Antibody Fv substitutions against formate dehydrogenase subunit delta

The surface this antibody Fv covers on bacterial formate dehydrogenase subunit delta is largely helical, with hydrophobic side chains set among polar and positively charged ones. The structures and outcomes below all come from a computer model, and none has been measured experimentally.

Target sequence: MRTQREQLLVMLNQIIDNNSYDRSPEQTADATATHLQKFWARSMKQQIIAYMDEDGSELCETGRLAVQKLQSI

Starting Fv: VH: QVQLVESGGGLVKPGGSLRLSCAASGFTFSKSVMSWVRQAPGKGLEWVGRILSKPMGGTTDYAAPVKGRFTFSRDDSKNTLYLQMSSLKTEDTALYYCTTFGEVFTGTPTLVEYWGQGTLVTVSS VL: DIQMTQSPSSLSASVGDRVTITCRASQSISKELNWYQQKPGKAPKFLIYAASKLTGGVPSRFRGSGSGTDFTLTISSLQPEDFATYYCQQDDSDAHTFGQGTKVEIK

Folding the sequences together gives this model.
């Protein structure tokens, strides 16, 4: 059974994977951040940003970049 | 082919209740975010609310005018979205649409938004 | 809820005209602004998301711009099929509010 944080990380990694074809890591992060901003509830976005600010150890490099882009919106 | 079919609209008196249904097909309903949008006759669009997919937490958000009176639910085994309306007011008179972008859980981008035909709710004495 | 105010409420134009519609949010919504087109008796059509990104099949004469509180939809050369009502919608907050609409009519 997954915690909410673990579920968000699974979803984030799947979004990254689905947006990585024929793209640089920067382009993938842009597409990922756009998806999170459009489709994730505010509480989900706040949770992933807080995770990055507190620890973030389970975010891959592209995931960190996507969440940083999300935070700067 | 994605299809959304609303039903359950009708005439109801102020203070009454009504349950709308939205039957969905052509996409993975259990991974979708579903919304209701209404439009009073001759008026503009008004967002009513949304319900997240169960993997995303299954939570609901409602527009302020309907909060506390309207409740969304979903039955993923029947591919059906429900809108339970209570304490209906004349200003709730509208054509009610269900809408979706289809599956959004895995991040496969779909930029097509699907709308049903709408079901008419008339709240009148 | 975030209020969205469109201007003008209606306008009359001829085929070939440049048409500009504005949308103002009651607070900053970054670039989280959508545009919809609705013809009489039809469901709305999703045109633009993220202020400026066209959805598939939308002609390039449609252009969205803006950030923060002020947004613009421009139709560079109005075509007969473009006579419709246009709505902005913010999706920055969890309550995805619409503007009141702008009706574009044939002169």
């Amino acid at each position: 059974m997954r915690t909410q944080r673990e579920q968000l990380l699974v979803m984030l990694n799947q979004i990254i994977d689905n947006n990585s074809y024929d793209r640089s890591p920067e382009q993938t992060a842009d597409a990922t951040a756009t998806h999170l901003q459009k489709f994730w509830a505010r509480s989900m976005k706040q949770q992933i940003i807080a995770y990055m600010d507190e620890d973030g150890s389970e975010l891959c490099e592209t995931g960190r970049l996507a969440v940083q882009k999300l935070q700067s919106i | 082919q994605v299809q959304l079919v609303e039903s359950g609209g009708g005439l109801v008196k102020p203070g009454g209740s009504l349950r709308l249904s939205c039957a969905a097909s052509g996409f993975t309903f259990s991974k979708s975010v579903m919304s209701w949008v209404r439009q009073a006759p001759g008026k503009g669009l008004e967002w009513v609310g949304r319900i997240l997919s169960k993997p995303m937490g299954g939570t609901t958000d409602y527009a302020a005018p309907v909060k506390g009176r309207f409740t969304f639910s979903r039955d993923d085994s029947k591919n059906t979205l429900y809108l339970q309306m209570s304490s209906l007011k004349t200003e709730d008179t509208a054509l009610y649409y269900c809408t979706t972008f289809g599956e959004v859980f895995t991040g496969t981008p779909t930029l097509v938004e699907y709308w049903g035909q709408g079901t008419l709710v008339t709240v009148s004495s | 809820d975030i209020q969205m105010t469109q201007s003008p409420s209606s306008l009359s134009a001829s085929v070939g005209d440049r048409v500009t519609i504005t949308c103002r949010a009651s607070q900053s919504i970054s670039k989280e602004l959508n545009w919809y087109q609705q013809k009489p008796g039809k469901a709305p059509k999703f045109l633009i998301y993220a202020a400026s990104k066209l959805t598939g099949g939308v002609p390039s004469r449609f252009r969205g711009s803006g950030s923060g509180t002020d947004f613009t939809l421009t139709i560079s050369s109005l075509q007969p099929e473009d006579f419709a009502t246009y709505y902005c919608q913010q999706d920055d907050s969890d309550a995805h509010t619409f503007g009141q609409g702008t009706k574009v009519e044939i002169k």

Numbering is sequential along each chain. Binder residues are marked VH or VL, and unmarked residues belong to the target. Each mutant is built on, and compared with, the template, meaning the best design so far.

In the starting template, VH Phe101 rests against Lys38 and Phe39, while VL Asp91 forms a salt bridge with Lys38 and VL Asp92 a hydrogen bond with Gln37. VH Met56 and VH Phe105 both lie against Met11, and the backbone of CDR-H3 hydrogen-bonds to His35, Asn18 and Asn19.

VH p.Ser32Ala + p.Pro55Glu + p.Glu103Leu is predicted to impair binding. In the template, VH Ser32 and VH Glu103 have no lasting contact with the target, and VH Pro55 only grazes Gln7 and Met11. The model cannot place the mutant reliably, and these sparse contacts do not explain why.

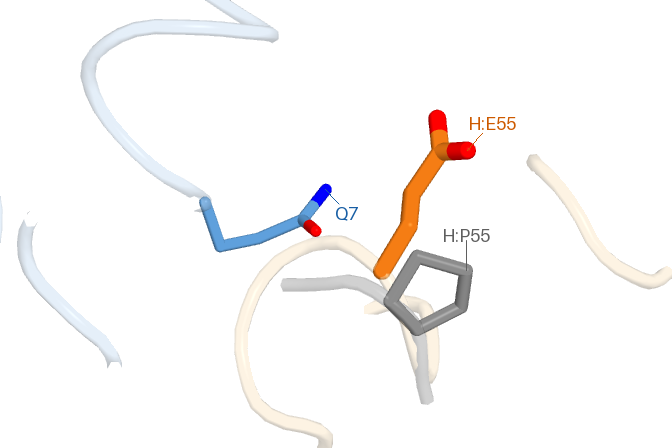
VH p.Pro55Glu near Gln7, overlaid on the template's pose, with the old side chain gray, the new one orange and target residues blue. Dashes in these pictures mark polar contacts in a single prediction; only those that persist from model to model count as bonds in the text.

VH p.Phe105Tyr + p.Gly107Trp + VL p.Ser30Pro underperforms in silico. The original residues respectively contact Met11, hydrogen-bond through the backbone to Asn19, and contact Ile73. The mutant has no dependable placement. Losing a flexible glycine or adding a rigid proline could distort a loop, though neither is tested alone.

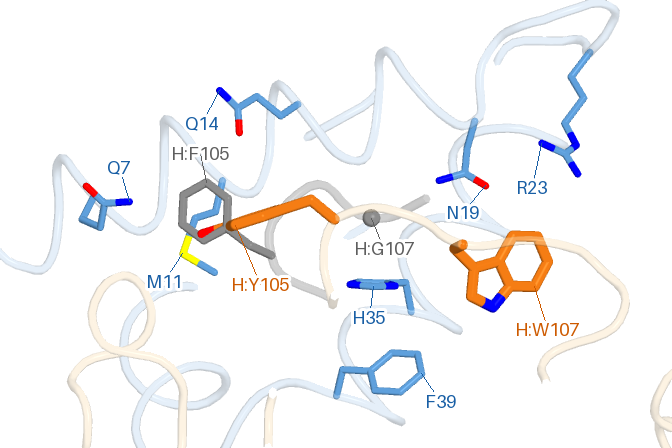
VH p.Gly107Trp and p.Phe105Tyr overlaid on the template's pose, with target residues including Met11, Asn19 and Arg23.

With VH p.Phe105Arg + p.Thr106Leu + p.Gly107Glu, the Fv is less likely to bind, by the model. This stretch of CDR-H3 supplies the ring against Met11 and the backbone bonds to Asn18 and Asn19. Rewriting it with two charged residues may disturb both packing and loop shape, and the predicted arrangement becomes uncertain.

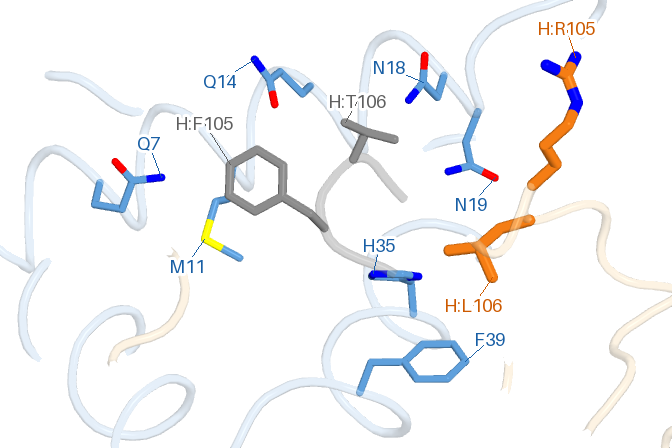
VH p.Thr106Leu and p.Phe105Arg overlaid on the template's pose, with target residues including Met11, Asn18 and Asn19.

On its own, VH p.Phe101Tyr is predicted to destabilize the complex. The phenylalanine sits against Lys38 and Phe39, whereas the tyrosine mutant finds no convincing position. The only addition is a hydroxyl, which this template may have no good way to accommodate.

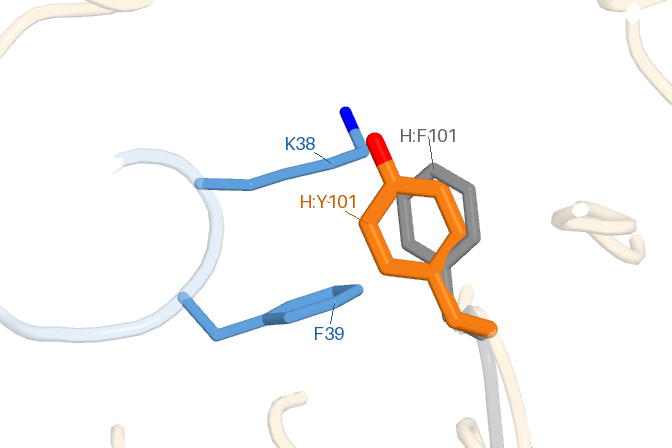
VH p.Phe101Tyr overlaid on the template's pose beside Lys38 and Phe39.

VH p.Arg50Asn + p.Thr110Asn + VL p.Ser30Ala is predicted to impair binding. VH Arg50 only brushes Ala41, VH Thr110 has no regular partner on the target, and VL Ser30 lies against Ile73. Such modest contacts hardly account for the model's inability to dock the mutant with confidence.

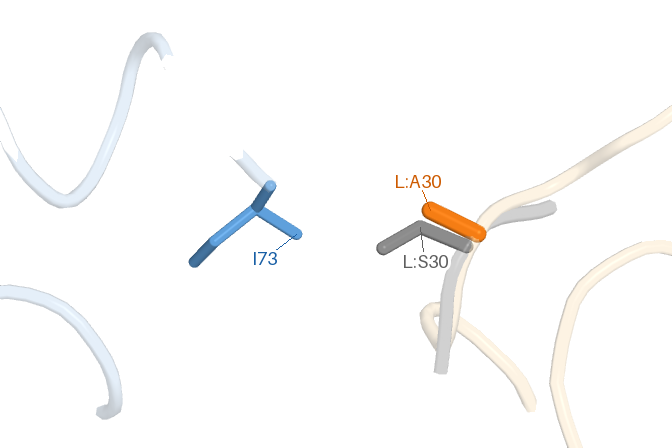
VL p.Ser30Ala beside Ile73.

In silico, VL p.Ser30Thr + p.Asp91Ser + p.Asp92Glu underperforms the template. The replaced residues contact Ile73, Lys38 and Gln37 respectively, and no trustworthy complex emerges without them. Serine cannot supply the negative charge that VL Asp91 offers Lys38, a plausible cause that this combination does not isolate.

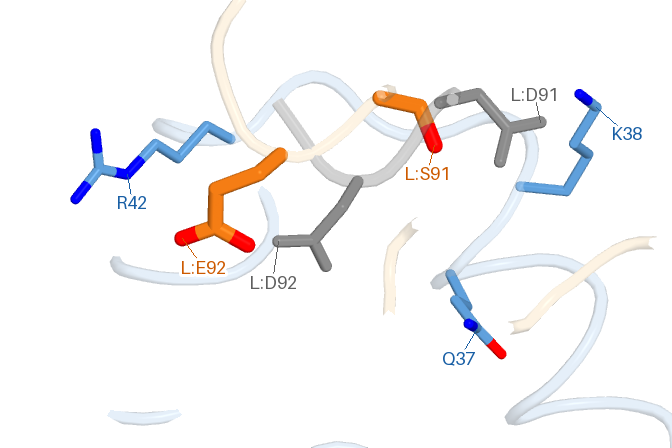
VL p.Asp92Glu and p.Asp91Ser with Gln37, Lys38 and Arg42.

VH p.Phe101Tyr + VL p.Glu32Val + p.Lys53Thr makes binding less likely, by the model, and leaves the placement unresolved. In the template VL Glu32 lies against Gln37 and VL Lys53 skims Thr34. Since the tyrosine is already unfavorable alone here, little can be inferred about the VL substitutions.

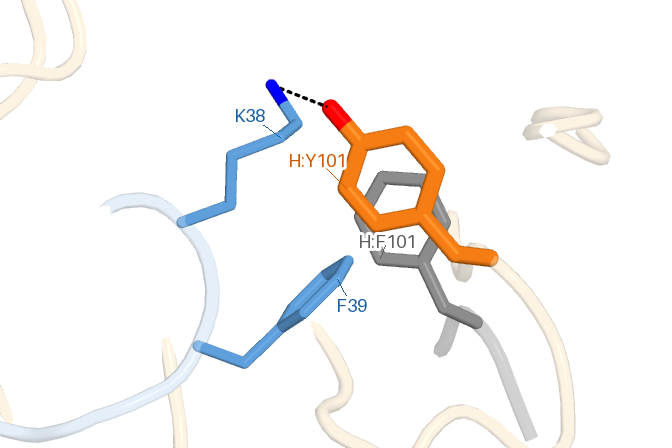
VH p.Phe101Tyr with Lys38 and Phe39.

VH p.Phe101Ile + p.Phe105Trp + p.Thr110Trp is predicted to destabilize the complex. It swaps the ring against Lys38 and Phe39 for a branched side chain, enlarges the ring at Met11, and adds bulk at a position with no persistent contact. Poor shape matching is possible, but the model gives no reliable structure to check.

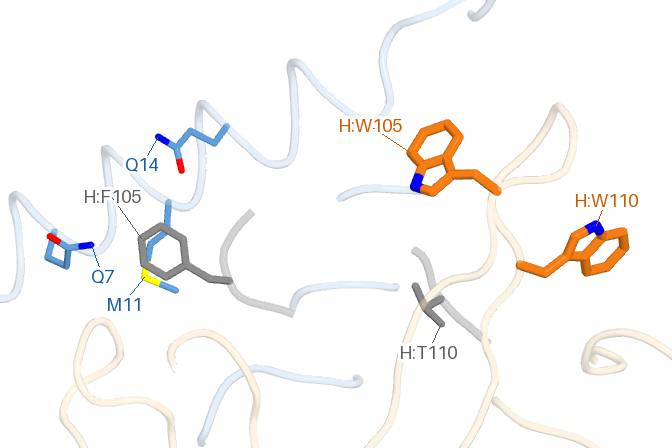
VH p.Phe105Trp and p.Thr110Trp overlaid on the template's pose near Gln7, Met11 and Gln14.

VH p.Val33Pro + p.Val104Ile + VL p.Asp92Tyr is predicted to improve binding and becomes the template. VH Pro33, like the valine, makes no sustained contact. VH Ile104 keeps the packing against Phe39, though not the backbone bond to His35. VL Tyr92 exchanges the aspartate's hydrogen bond to Gln37 for a backbone bond to Arg42, and VH Phe105 gains contact with Ile15. The added hydrophobic packing may help, but the credit cannot be divided among the substitutions.

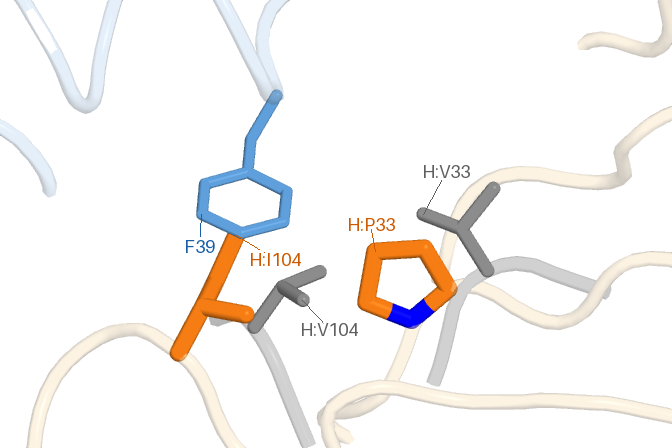
VH p.Val104Ile and p.Val33Pro with Phe39.

VH p.Pro55Glu alone outperforms this template in silico and is carried forward. Where proline only grazes Gln7 and Met11, glutamate makes a backbone hydrogen bond to Gln7 and settles against Met11. Its longer side chain, and the backbone NH that proline lacks, may let CDR-H2 fit more closely. The same substitution appears in the first mutant, so its companions or the older template presumably account for that result.

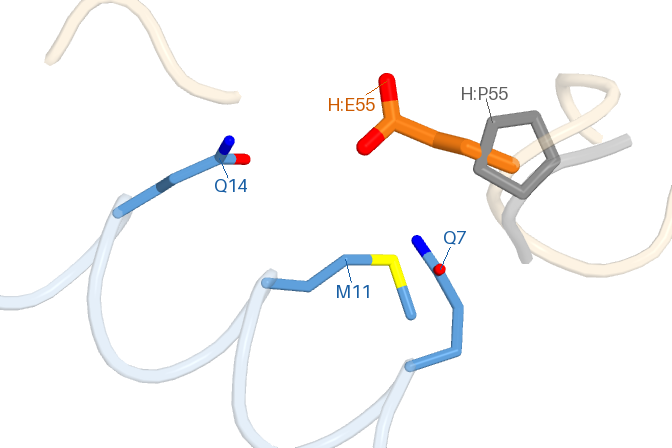
VH p.Pro55Glu with Gln7, Met11 and Gln14.

For VH p.Ser32Ala + p.Pro33Val + p.Pro109Phe, the model makes binding less likely. VH Ala32 stays clear of the target, the restored VH Val33 just reaches Phe39, and VH Phe109 meets Thr34 where proline had no regular contact. VL Glu32 and VL Asp91 gain hydrogen bonds to Gln37. However, VH Phe105 leaves Ile15, VL Lys53 leaves Thr34, and the backbone bond from VH Ile104 to His35, present again in the current template, is lost. New contacts alone do not guarantee a better prediction.

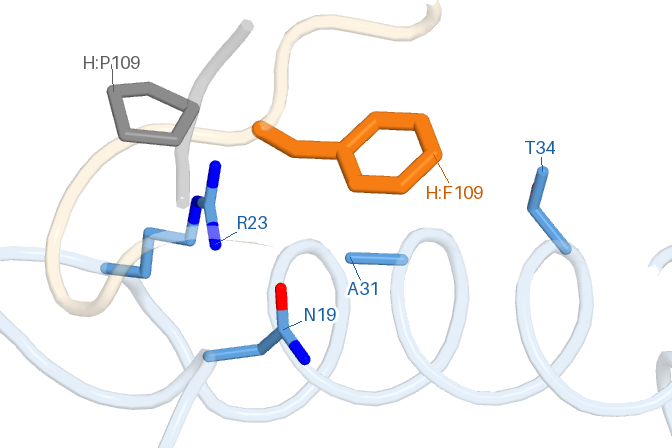
VH p.Pro109Phe with Asn19, Arg23, Ala31 and Thr34.

VH p.Met56Ala + p.Glu103Leu + p.Pro109Phe is predicted to stabilize the complex and takes over as the template. The Fv shifts on the target. VH Ala56 retains the methionine's contact with Met44 but gives up Trp40. Two positions previously without stable contacts now engage: VH Leu103 covers Thr34 and His35, and VH Phe109 covers Asp30, Ala31 and Thr34. VH Pro33 reaches Phe39, VH Leu111 reaches Thr34, and VH Phe105 moves from Ile15 to Arg23, while VH Ile104 lets go of His35 and Phe39. Broader nonpolar coverage of this helix probably outweighs the losses. The leucine and phenylalanine each also occur in a lower-ranked mutant, so the benefit belongs to this combination in this template.

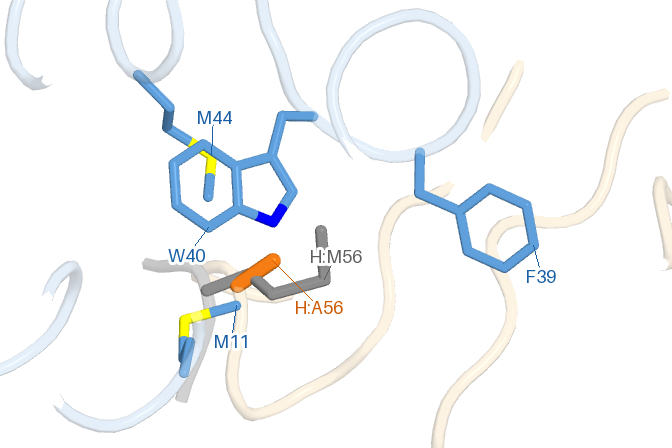
VH p.Met56Ala with Met11, Phe39, Trp40 and Met44.

VH p.Phe101Tyr + p.Thr110Ser + VL p.Ser30Gly leaves predicted binding about the same, and the template stays. Tyrosine contacts Lys38 and Phe39 as phenylalanine does, and VH position 110 still has no lasting contact. VL Gly30 lacks the hydroxyl with which serine now bonds to the Ile73 backbone, and VH Phe109 slips off Asp30. Neither contact appears essential.

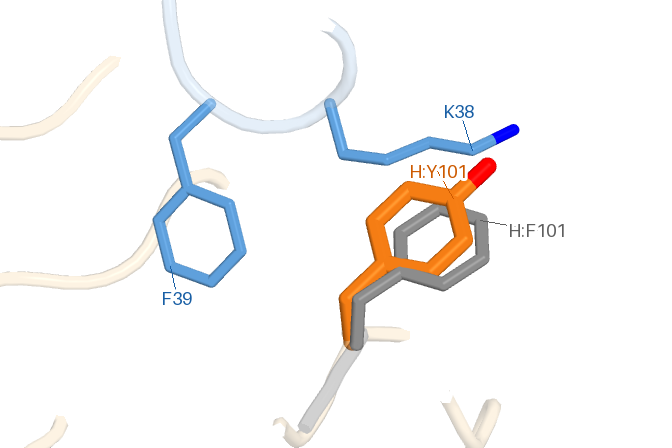
VH p.Phe101Tyr next to Lys38 and Phe39.

VH p.Arg50Glu + p.Phe109Trp + VL p.Glu32Ile is predicted to impair binding severely, with no credible placement. In this template VL Glu32 forms salt bridges with Arg42 and Lys45, hydrogen-bonds to Gln37 and contacts Ile73. Isoleucine can make none of those polar interactions, a likely contributor. Reversing the charge of VH Arg50, at the edge of Trp40 and Ala41, or enlarging the ring over Asp30, Ala31 and Thr34 could also matter.

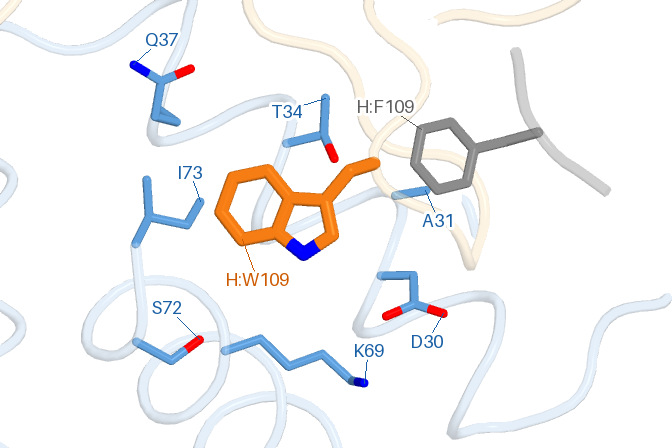
VH p.Phe109Trp overlaid on the template's pose, with target residues including Asp30, Ala31 and Thr34.

Applied alone to this template, VH p.Phe101Tyr makes no appreciable difference in silico and is not kept. Both rings lie against Lys38 and Phe39. The hydroxyl that is unfavorable in the starting Fv is tolerated here, perhaps because the shifted interface has more room or more support elsewhere.

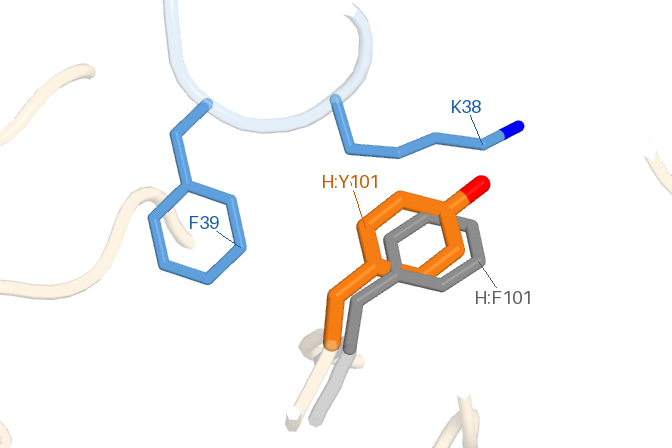
VH p.Phe101Tyr shown with Lys38 and Phe39.

The best design overall is VH p.Val33Pro + p.Pro55Glu + p.Met56Ala + p.Glu103Leu + p.Val104Ile + p.Pro109Phe + VL p.Asp92Tyr. It far outperforms the starting Fv in silico, and the model is confident of its interface.

Final Fv: VH: QVQLVESGGGLVKPGGSLRLSCAASGFTFSKSPMSWVRQAPGKGLEWVGRILSKEAGGTTDYAAPVKGRFTFSRDDSKNTLYLQMSSLKTEDTALYYCTTFGLIFTGTFTLVEYWGQGTLVTVSS VL: DIQMTQSPSSLSASVGDRVTITCRASQSISKELNWYQQKPGKAPKFLIYAASKLTGGVPSRFRGSGSGTDFTLTISSLQPEDFATYYCQQDYSDAHTFGQGTKVEIK

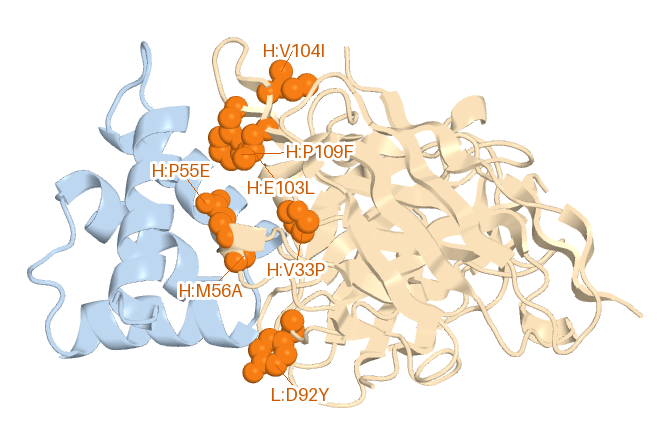
The whole final complex, with the target pale blue, the binder pale orange and side chains that differ from the start as orange spheres.

Against this target, the predictions favor nonpolar coverage of the helical surface from Asp30 to Phe39, supplied by VH Leu103, VH Phe109 and VH Leu111, with an aromatic ring at VH 101 against Lys38 and Phe39. They also favor acidic partners for the basic residues: VL Asp91 for Lys38 and VL Glu32 for Arg42 and Lys45, both also bonding to Gln37. Around this core, VH Glu55 meets Met11, a small VH Ala56 suffices at Met44, and VL Tyr92 lies along Arg42.

The predictions argue against removing those VL acids or replacing VH Gly107 with a large residue, although these changes are seen only in combinations. Tyrosine at VH 101 offers no predicted gain, and its contrasting outcomes show why a substitution needs rechecking when the template changes.